# Nanobody mutations against ribosomal protein bS6

The target is small ribosomal subunit protein bS6 from Actinomycetota.

Target sequence: MRNYELVVIFDPTLEEEALEKELSKITSLIEKEKCIVSNVDKWGIRRLAYPIKKQESGYYVVIYFEGNKDIISELDRINKINDKILRHLIVKSDES

Starting nanobody, numbered sequentially along the chain: EVQLVESGGGLVQAGGSLRLSCVASGIISYRDIMAWYRQPPGNERDWVATIHGDYTEYADSVKGRFTVSRDNAKNTLYLQMNSLEPEDTATYYCWDIKDEIWGQGTLVTVSS

Predicted structure:
Amino acid sequence: MRNYELVVIFDPTLEEEALEKELSKITSLIEKEKCIVSNVDKWGIRRLAYPIKKQESGYYVVIYFEGNKDIISELDRINKINDKILRHLIVKSDES
Amino acid sequence: EVQLVESGGGLVQAGGSLRLSCVASGIISYRDIMAWYRQPPGNERDWVATIHGDYTEYADSVKGRFTVSRDNAKNTLYLQMNSLEPEDTATYYCWDIKDEIWGQGTLVTVSS
């Protein structure tokens, strides 16, 4: 398993409960696949470089996890079709 | 406290090259996402480039000419600017997205 960072930018109009529900779906999927969530870092609202889905800001969360290619593919698939997510990106952690 | 200091700006002729540096003092709480912005005279700040881990993204106006990179050992973000045009004249700022910190900027002037 390798260390990854999932950056998820949520629709900034989500209320706290809706945000937590969407976040919980992601972390539960990681854990269900026998991967490990190391940290969840909620940054809050940040300005976007350009509008995405007509939003000029987004709610940033970075999820640190240990995983494999299978969970990476599944995260990419589900986050791409989630209309509450403006953008996501999975980055391999280079720290060692 | 974290401060960002840009340097490397100056006067350059069109077609020339320049490399900007942004040195962070202190500990950046998330160094894998940083960005460059620029503010042309009399205008708002415009996004230039973002670095996100190994991923980079560029505004259309600079794509192919500018390259963002970083050296984590030196706590430094770079912007290599090639084939400069007069329209690239601006004050360039680095931006720490997580902590919402701007530097003071470094002026780049491209003469025709």

Nothing here is measured in a lab: every structure and every outcome is a computer prediction.

## 1. D54E + E57R

Both mutations lie in the binder's CDR2. Asp54 has no lasting target contact, while Glu57 forms a salt bridge with target Arg87 and hydrogen-bonds to and rests against target Tyr50. The candidate scores far below the starting design, with no reliable binding position. Arginine at 57 would face another positive charge, a likely cause, though the two mutations are not separated.

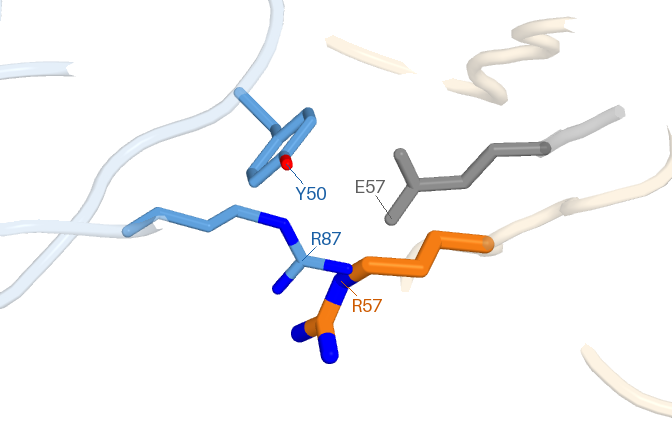
E57R near target Tyr50 and Arg87, with the old side chain gray, the new one orange and target residues blue. Only one of the repeated predictions is pictured each time, with dashes for its possible hydrogen bonds; a bond that most other predictions lack is treated as absent in the text.

## 2. I28L + I33A

In CDR1, Ile28 makes no regular contact with the target, and Ile33 lies against target Val7 and Trp43. The pair is predicted to be helpful and becomes the working design. Leu28 stays out of the interface, and Ala33 keeps only Trp43. Binder Tyr55 gains contact with target Arg87, while binder Tyr30 loses target Val62 and Tyr64. These contacts do not readily explain the gain.

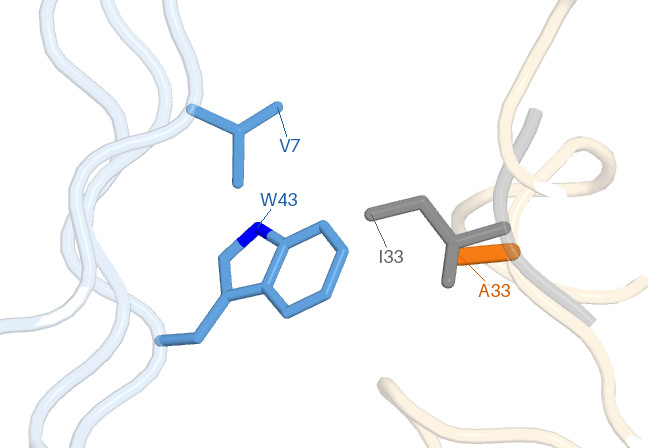
I33A beside target Val7 and Trp43.

## 3. Y30F + E57L

Tyr30 in CDR1 hydrogen-bonds to target Glu5 and touches both it and Trp43. Glu57 engages target Tyr50 and Arg87. This candidate ranks much lower than the working design, and the prediction cannot place it with confidence. Phenylalanine lacks the hydroxyl and leucine the carboxylate, so the loss of either polar anchor could be responsible.

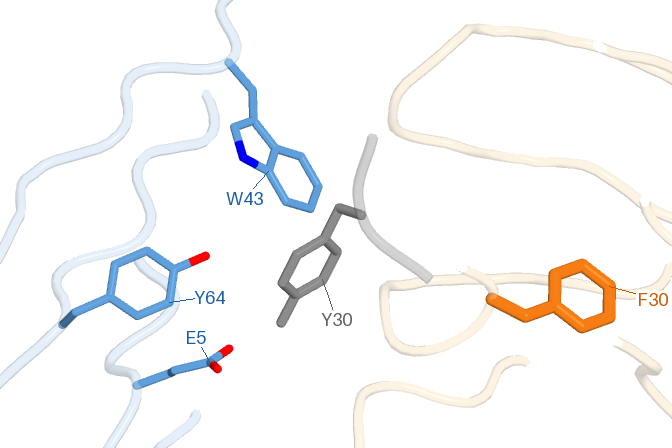
Y30F laid onto the working design's pose, with target Glu5, Trp43 and Tyr64.

## 4. D54I + W95Q

Asp54 now grazes target Val91 and Lys92, and Trp95 in CDR3 leans on target Arg47. The candidate comes out behind in the prediction. Neither Ile54 nor Gln95 holds a contact with the target. Losing the broad tryptophan ring against Arg47 may be the cost, although the mutation at 54 could contribute.

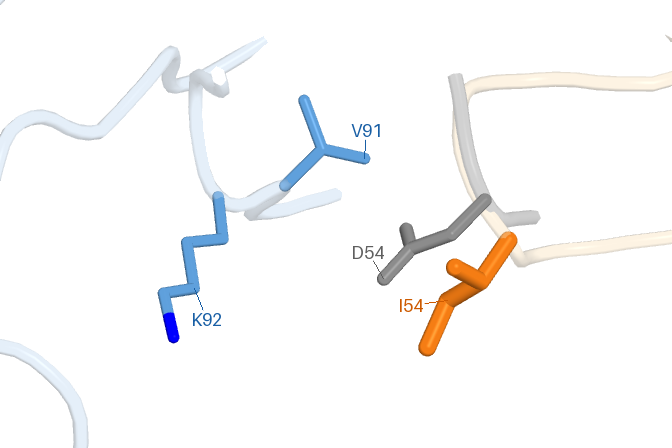
D54I near target Val91 and Lys92.

## 5. Y55D + K98D

Tyr55 in CDR2 hydrogen-bonds to target Arg87 and covers both it and Leu89. Lys98 in CDR3 pairs with target Asp41, lies along Trp43 and makes a backbone hydrogen bond to Arg46. The mutations are predicted to be very harmful, leaving the binding position uncertain. Asp98 would bring a negative charge toward Asp41, and Asp55 offers little to nonpolar Leu89, so both are plausible causes.

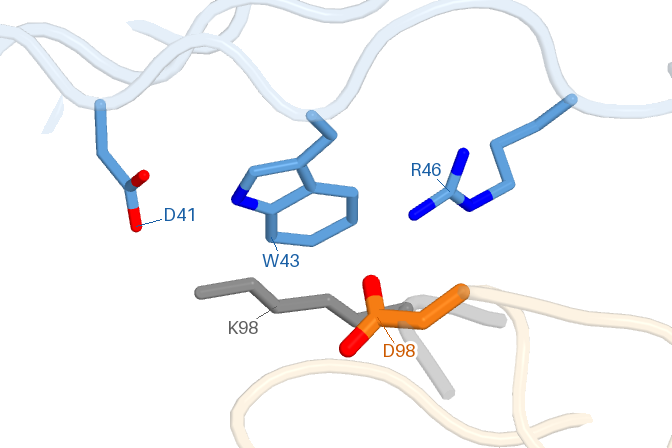
K98D laid onto the working design's pose, with target Asp41, Trp43 and Arg46.

## 6. Y55R + I97T

Tyr55 sits on target Arg87 and Leu89. Ile97 in CDR3 fits against target Trp43 and Tyr60, with a backbone hydrogen bond to Arg46. The candidate scores far below the working design and has no dependable docked structure. Arg55 may be repelled by target Arg87, while Thr97 would put a polar hydroxyl against an aromatic surface.

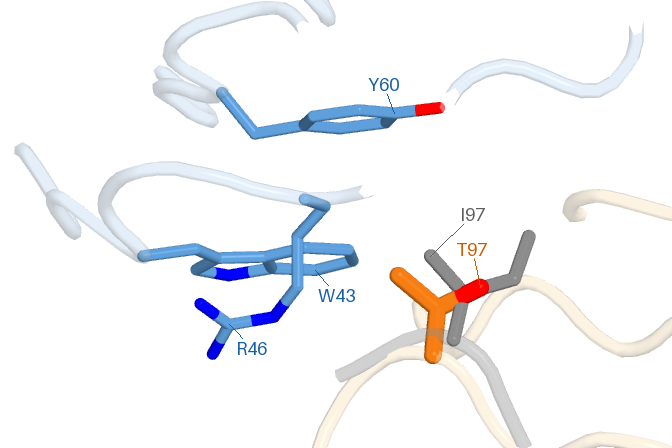
I97T laid onto the working design's pose, with target Trp43, Arg46 and Tyr60.

## 7. Y30I + H52L

Tyr30 contacts target Glu5 and Trp43, and His52 in CDR2 rests on target Val7 and Leu89. The candidate falls far behind, with no trustworthy placement on the target. Isoleucine cannot make the side-chain hydrogen bond to Glu5. Leucine suits a nonpolar patch in principle, but it may fit this one less well than a flat ring.

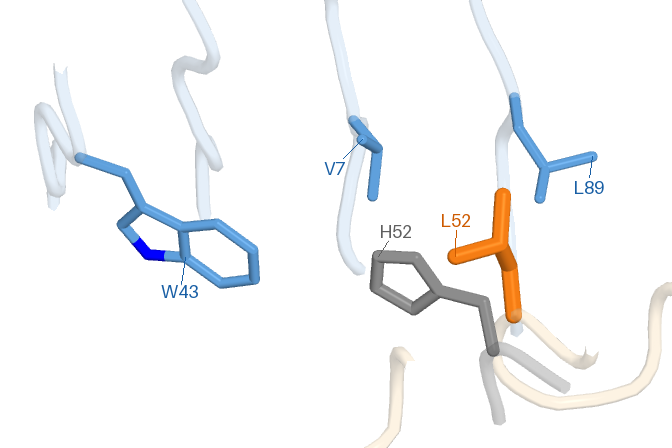
H52L with target Val7, Trp43 and Leu89.

## 8. H52N + Y55F

These CDR2 neighbors share target Leu89. His52 also touches target Val7, and Tyr55 contacts and hydrogen-bonds to target Arg87. The candidate ranks far lower, and its binding position is unresolved. Small, polar asparagine seems a poor cover for valine and leucine, while Phe55 gives up a hydroxyl. This candidate alone cannot tell those effects apart.

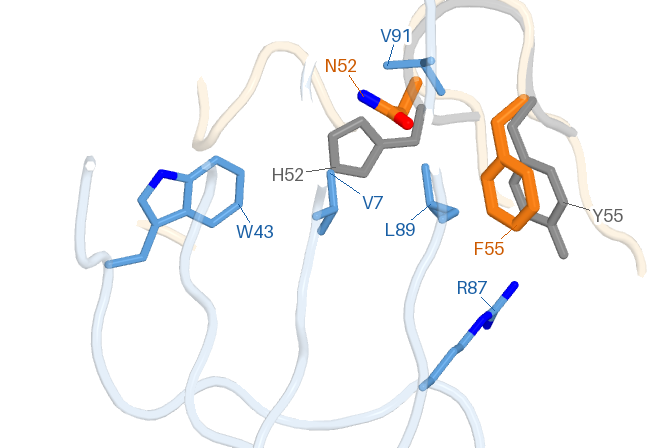
H52N + Y55F laid onto the working design's pose, with target Val7, Trp43, Arg87, Leu89 and Val91.

## 9. A33Y + I97Q

Binder Ala33 and Ile97 both touch target Trp43, and Ile97 also reaches target Tyr60 and the Arg46 main site through a backbone hydrogen bond. The prediction finds the pair very harmful and yields no convincing complex. Tyrosine may crowd the space around Trp43, and glutamine would replace a compact hydrophobic group with a flexible polar one.

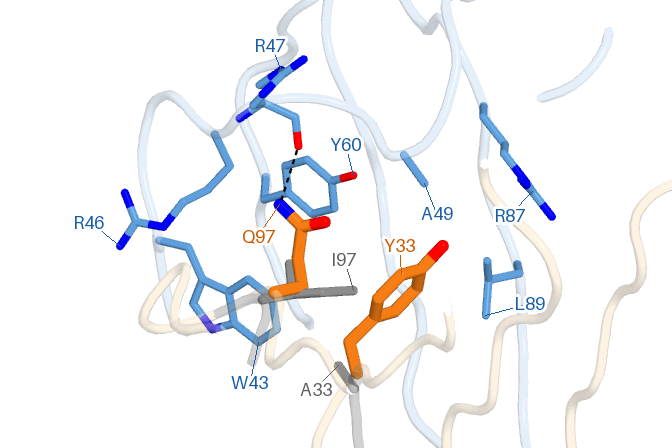
A33Y + I97Q among target residues including Trp43, Arg46 and Tyr60.

## 10. H52F + Y55F

His52 lies over target Val7 and Leu89, and Tyr55 over target Arg87 and Leu89. The candidate scores above the working design and replaces it. Phe52 keeps both contacts and adds target Trp43 and Tyr60. Phe55 stays against Arg87 and Leu89 without the hydrogen bond.

Candidate 8 differs only at position 52, so phenylalanine is strongly favored over asparagine there, probably because its ring covers more of the nonpolar strand surface. Whether Y55F helps by itself is unknown.

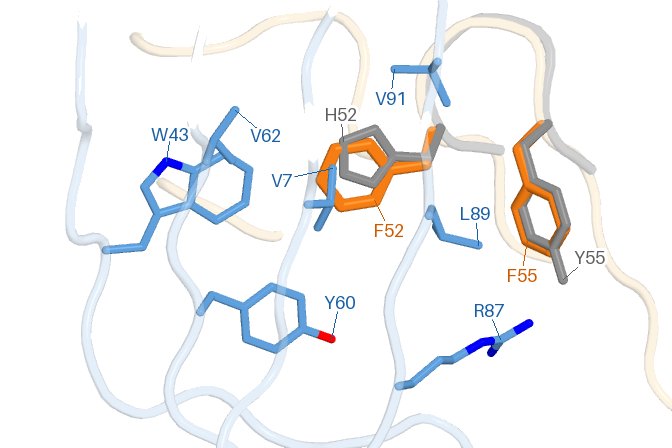
H52F + Y55F among target residues including Val7, Trp43, Tyr60, Arg87 and Leu89.

## 11. A33L + I97V

Ala33 touches only target Trp43. Ile97 contacts target Trp43, Arg46 and Tyr60, with its backbone hydrogen bond to Arg46. The candidate comes out ahead, and both mutations enter the working design.

Leu33 reaches Tyr60 as well as Trp43, and Val97 keeps everything isoleucine had. Binder Phe52 trades Trp43 for target Glu5 and Val91, binder Phe55 leaves target Arg87, and binder Asp32 comes near the like-charged Glu5. Enlarging one aliphatic side chain while trimming the other may improve the fit around Trp43 and Tyr60.

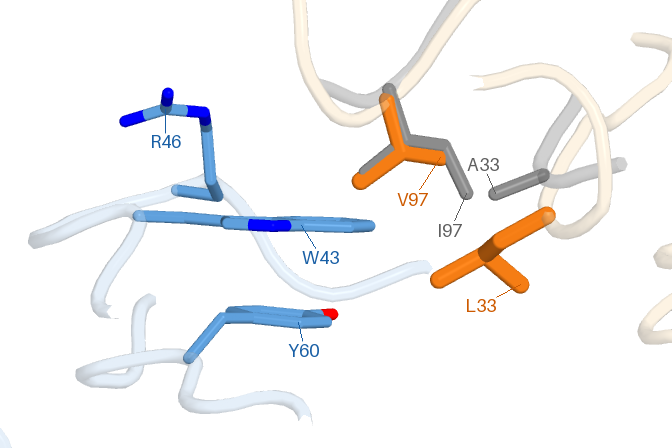
A33L + I97V with target Trp43, Arg46 and Tyr60.

## 12. F52L + V97S

Phe52 spans target Glu5, Val7, Leu89 and Val91, while Val97 sits among target Trp43, Arg46 and Tyr60. The candidate ranks far below the working design and cannot be docked reliably. Both replacements are smaller, and serine is also polar, so two hydrophobic contact areas probably weaken at once.

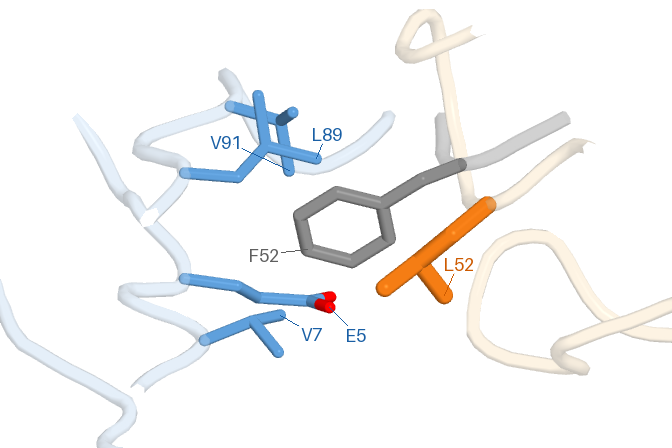
F52L with target Glu5, Val7, Leu89 and Val91.

## 13. F55Y + E100G

Phe55 touches target Leu89, and Glu100 in CDR3 lies against target Arg46 in a salt bridge. The predicted effect is very harmful. Tyr55 keeps Leu89 and restores the hydrogen bond to target Arg87, but Gly100 has no sustained contact. Since earlier working designs carried Tyr55, the lost salt bridge or the added flexibility of glycine is the likelier cause.

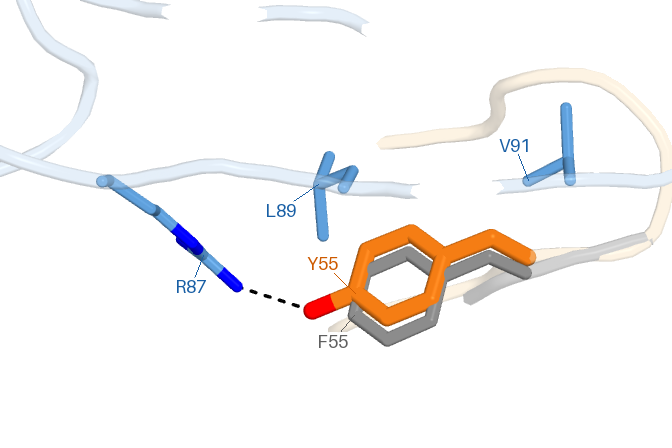
F55Y beside target Arg87, Leu89 and Val91.

## 14. F55P + E57K

Phe55 rests on target Leu89, and Glu57 bonds to target Tyr50 and Arg87. The candidate scores far lower. Pro55 still touches Leu89 and Lys57 still touches Tyr50, but the hydrogen bond is gone and the salt bridge gives way to two nearby positive charges.

Binder Tyr37, Trp47 and Thr50 make new contacts with the target's Leu48 and Ala49, while binder Phe52 loses target Glu5 and Val91. The binder appears to shift, perhaps through charge repulsion or proline's constraint on CDR2.

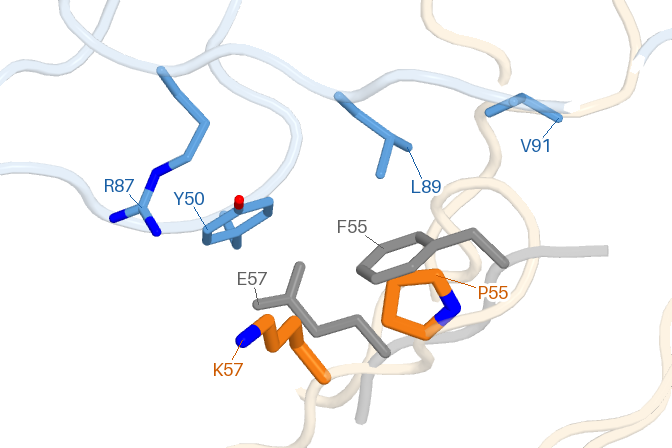
F55P + E57K with target Tyr50, Arg87, Leu89 and Val91.

## 15. K98I + E100W

In CDR3, Lys98 forms a salt bridge with target Asp41 and also contacts Trp43 and Arg46. Glu100 forms one with target Arg46. The candidate lands far behind the working design, without a credible binding position. Neither replacement can pair with a charge, and extra hydrophobic surface apparently does not compensate.

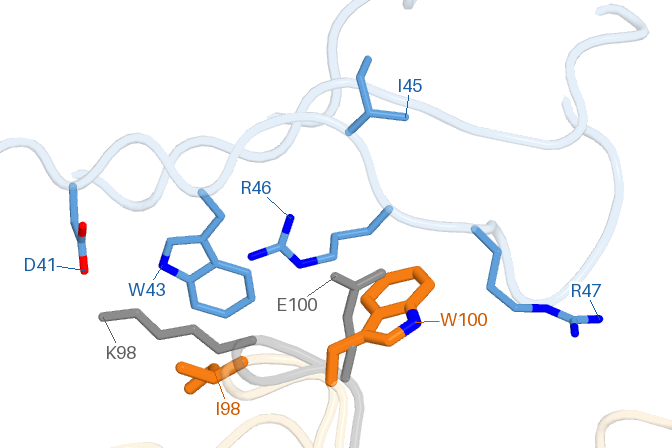
K98I + E100W laid onto the working design's pose, with target Asp41, Trp43, Ile45, Arg46 and Arg47.

## 16. D32K + F55V

Asp32 in CDR1 sits near target Glu5, which is also negative, and Phe55 covers target Leu89. The pair is predicted to be harmful. Lys32 does form a salt bridge with Glu5, but Val55 leaves Leu89 and only brushes target Val91, and binder Phe52 loses Glu5. The lost packing may outweigh the better charge match, so the value of D32K alone remains open.

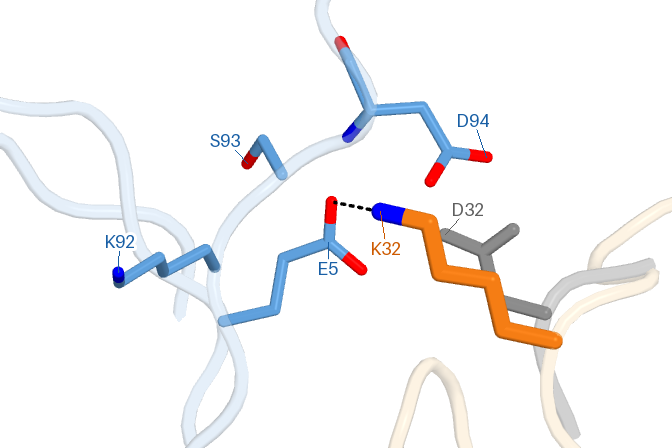
D32K near target Glu5, Lys92, Ser93 and Asp94.

## 17. E57Y + V97Y

Glu57 holds target Tyr50 and Arg87, and Val97 nestles against target Trp43, Arg46 and Tyr60. The candidate ranks much lower, with no well-defined complex. Tyr57 cannot form the salt bridge, and Tyr97 is probably too bulky for a site that accommodates valine or isoleucine.

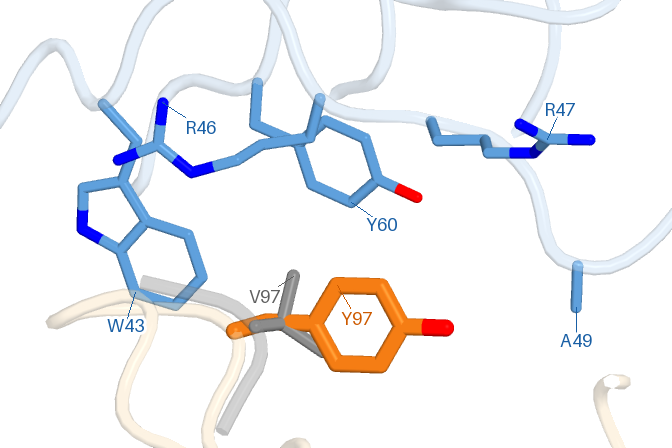
V97Y among target residues including Trp43, Arg46 and Tyr60.

## 18. Y30R + F52L

Tyr30 hydrogen-bonds to target Glu5 and lies against Trp43 and Tyr64. Phe52 contacts target Glu5, Val7, Leu89 and Val91. The candidate scores below the working design. Arg30 does not pair with Glu5 and merely skims target Ser96, while Leu52 keeps only Val91. Both rings seem to supply packing that these replacements miss. Candidate 12 also carries F52L and fares worse still, which suggests that V97S adds to the damage there.

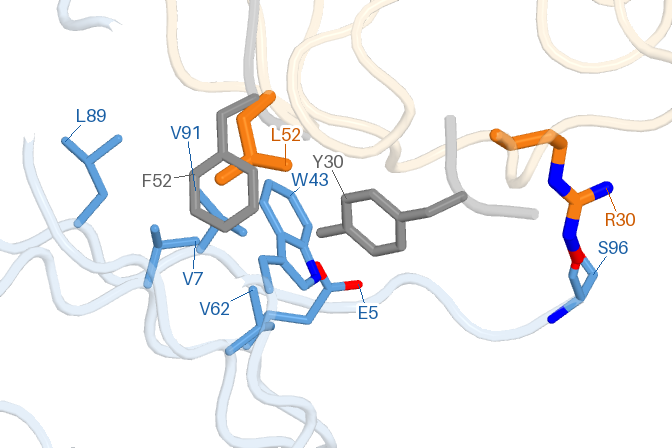
Y30R + F52L among target residues including Glu5, Val7, Trp43, Leu89, Val91 and Ser96.

## 19. Y30H + F52Y

Binder Tyr30 and Phe52 meet at target Glu5. The first also touches target Trp43 and Tyr64, and the second target Val7, Leu89 and Val91. The candidate comes out behind in the prediction. Tyr52 keeps all of phenylalanine's contacts and adds a hydrogen bond to Glu5, but His30 retains only a glancing contact with Tyr64. The shorter reach at 30 is the likelier cause, though a cost from the new hydroxyl at 52 is not excluded.

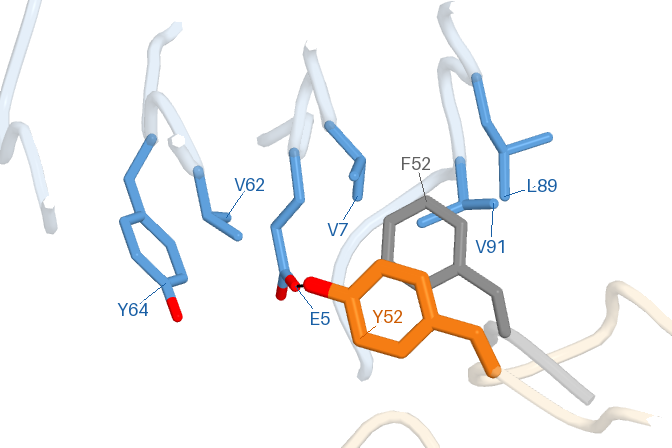
F52Y with target Glu5, Val7, Val62, Tyr64, Leu89 and Val91.

## The final design and what the target favors

The best design is candidate 11, carrying I28L + I33L + H52F + Y55F + I97V relative to the start. It ranks far above the starting nanobody, and its interface is predicted with confidence.

Final sequence: EVQLVESGGGLVQAGGSLRLSCVASGILSYRDLMAWYRQPPGNERDWVATIFGDFTEYADSVKGRFTVSRDNAKNTLYLQMNSLEPEDTATYYCWDVKDEIWGQGTLVTVSS

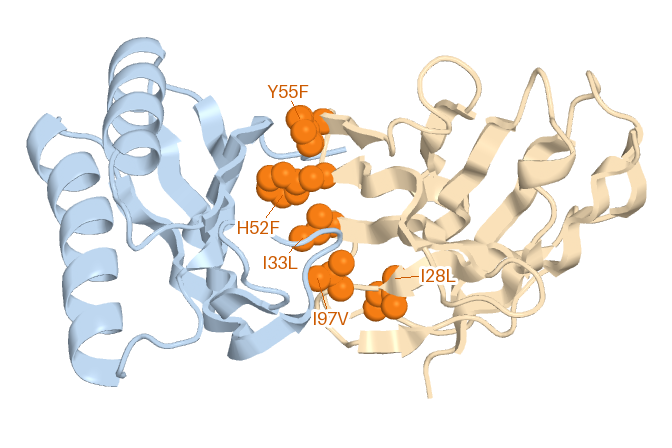
The final complex, with the target pale blue, the binder pale orange and side chains that differ from the start as orange spheres.

The predictions favor hydrophobic side chains of the right size across the target's strands. Phenylalanine at binder 52 covers target Val7, Leu89 and Val91, and a ring at binder 55 rests on Leu89. Leucine at 33 and valine at 97 fit against target Trp43 and Tyr60.

Around this core, the predictions favor keeping the polar partners: binder Tyr30 with target Glu5, Glu57 with Tyr50 and Arg87, Lys98 with Asp41, and Glu100 with Arg46. Binder residues 97 and 98 also make backbone hydrogen bonds to Arg46. From the framework, binder Trp47 lies against target Ala49 and Tyr50, and binder Asn72 hydrogen-bonds to target Asp94.

The predictions argue against positive charges facing target Arg87, removing the CDR3 salt bridges, polar or bulky residues at binder 97, and giving up the rings at 52 and 55 or the tyrosine at 30. Because every candidate carries two mutations, most of these single-position preferences remain inferences.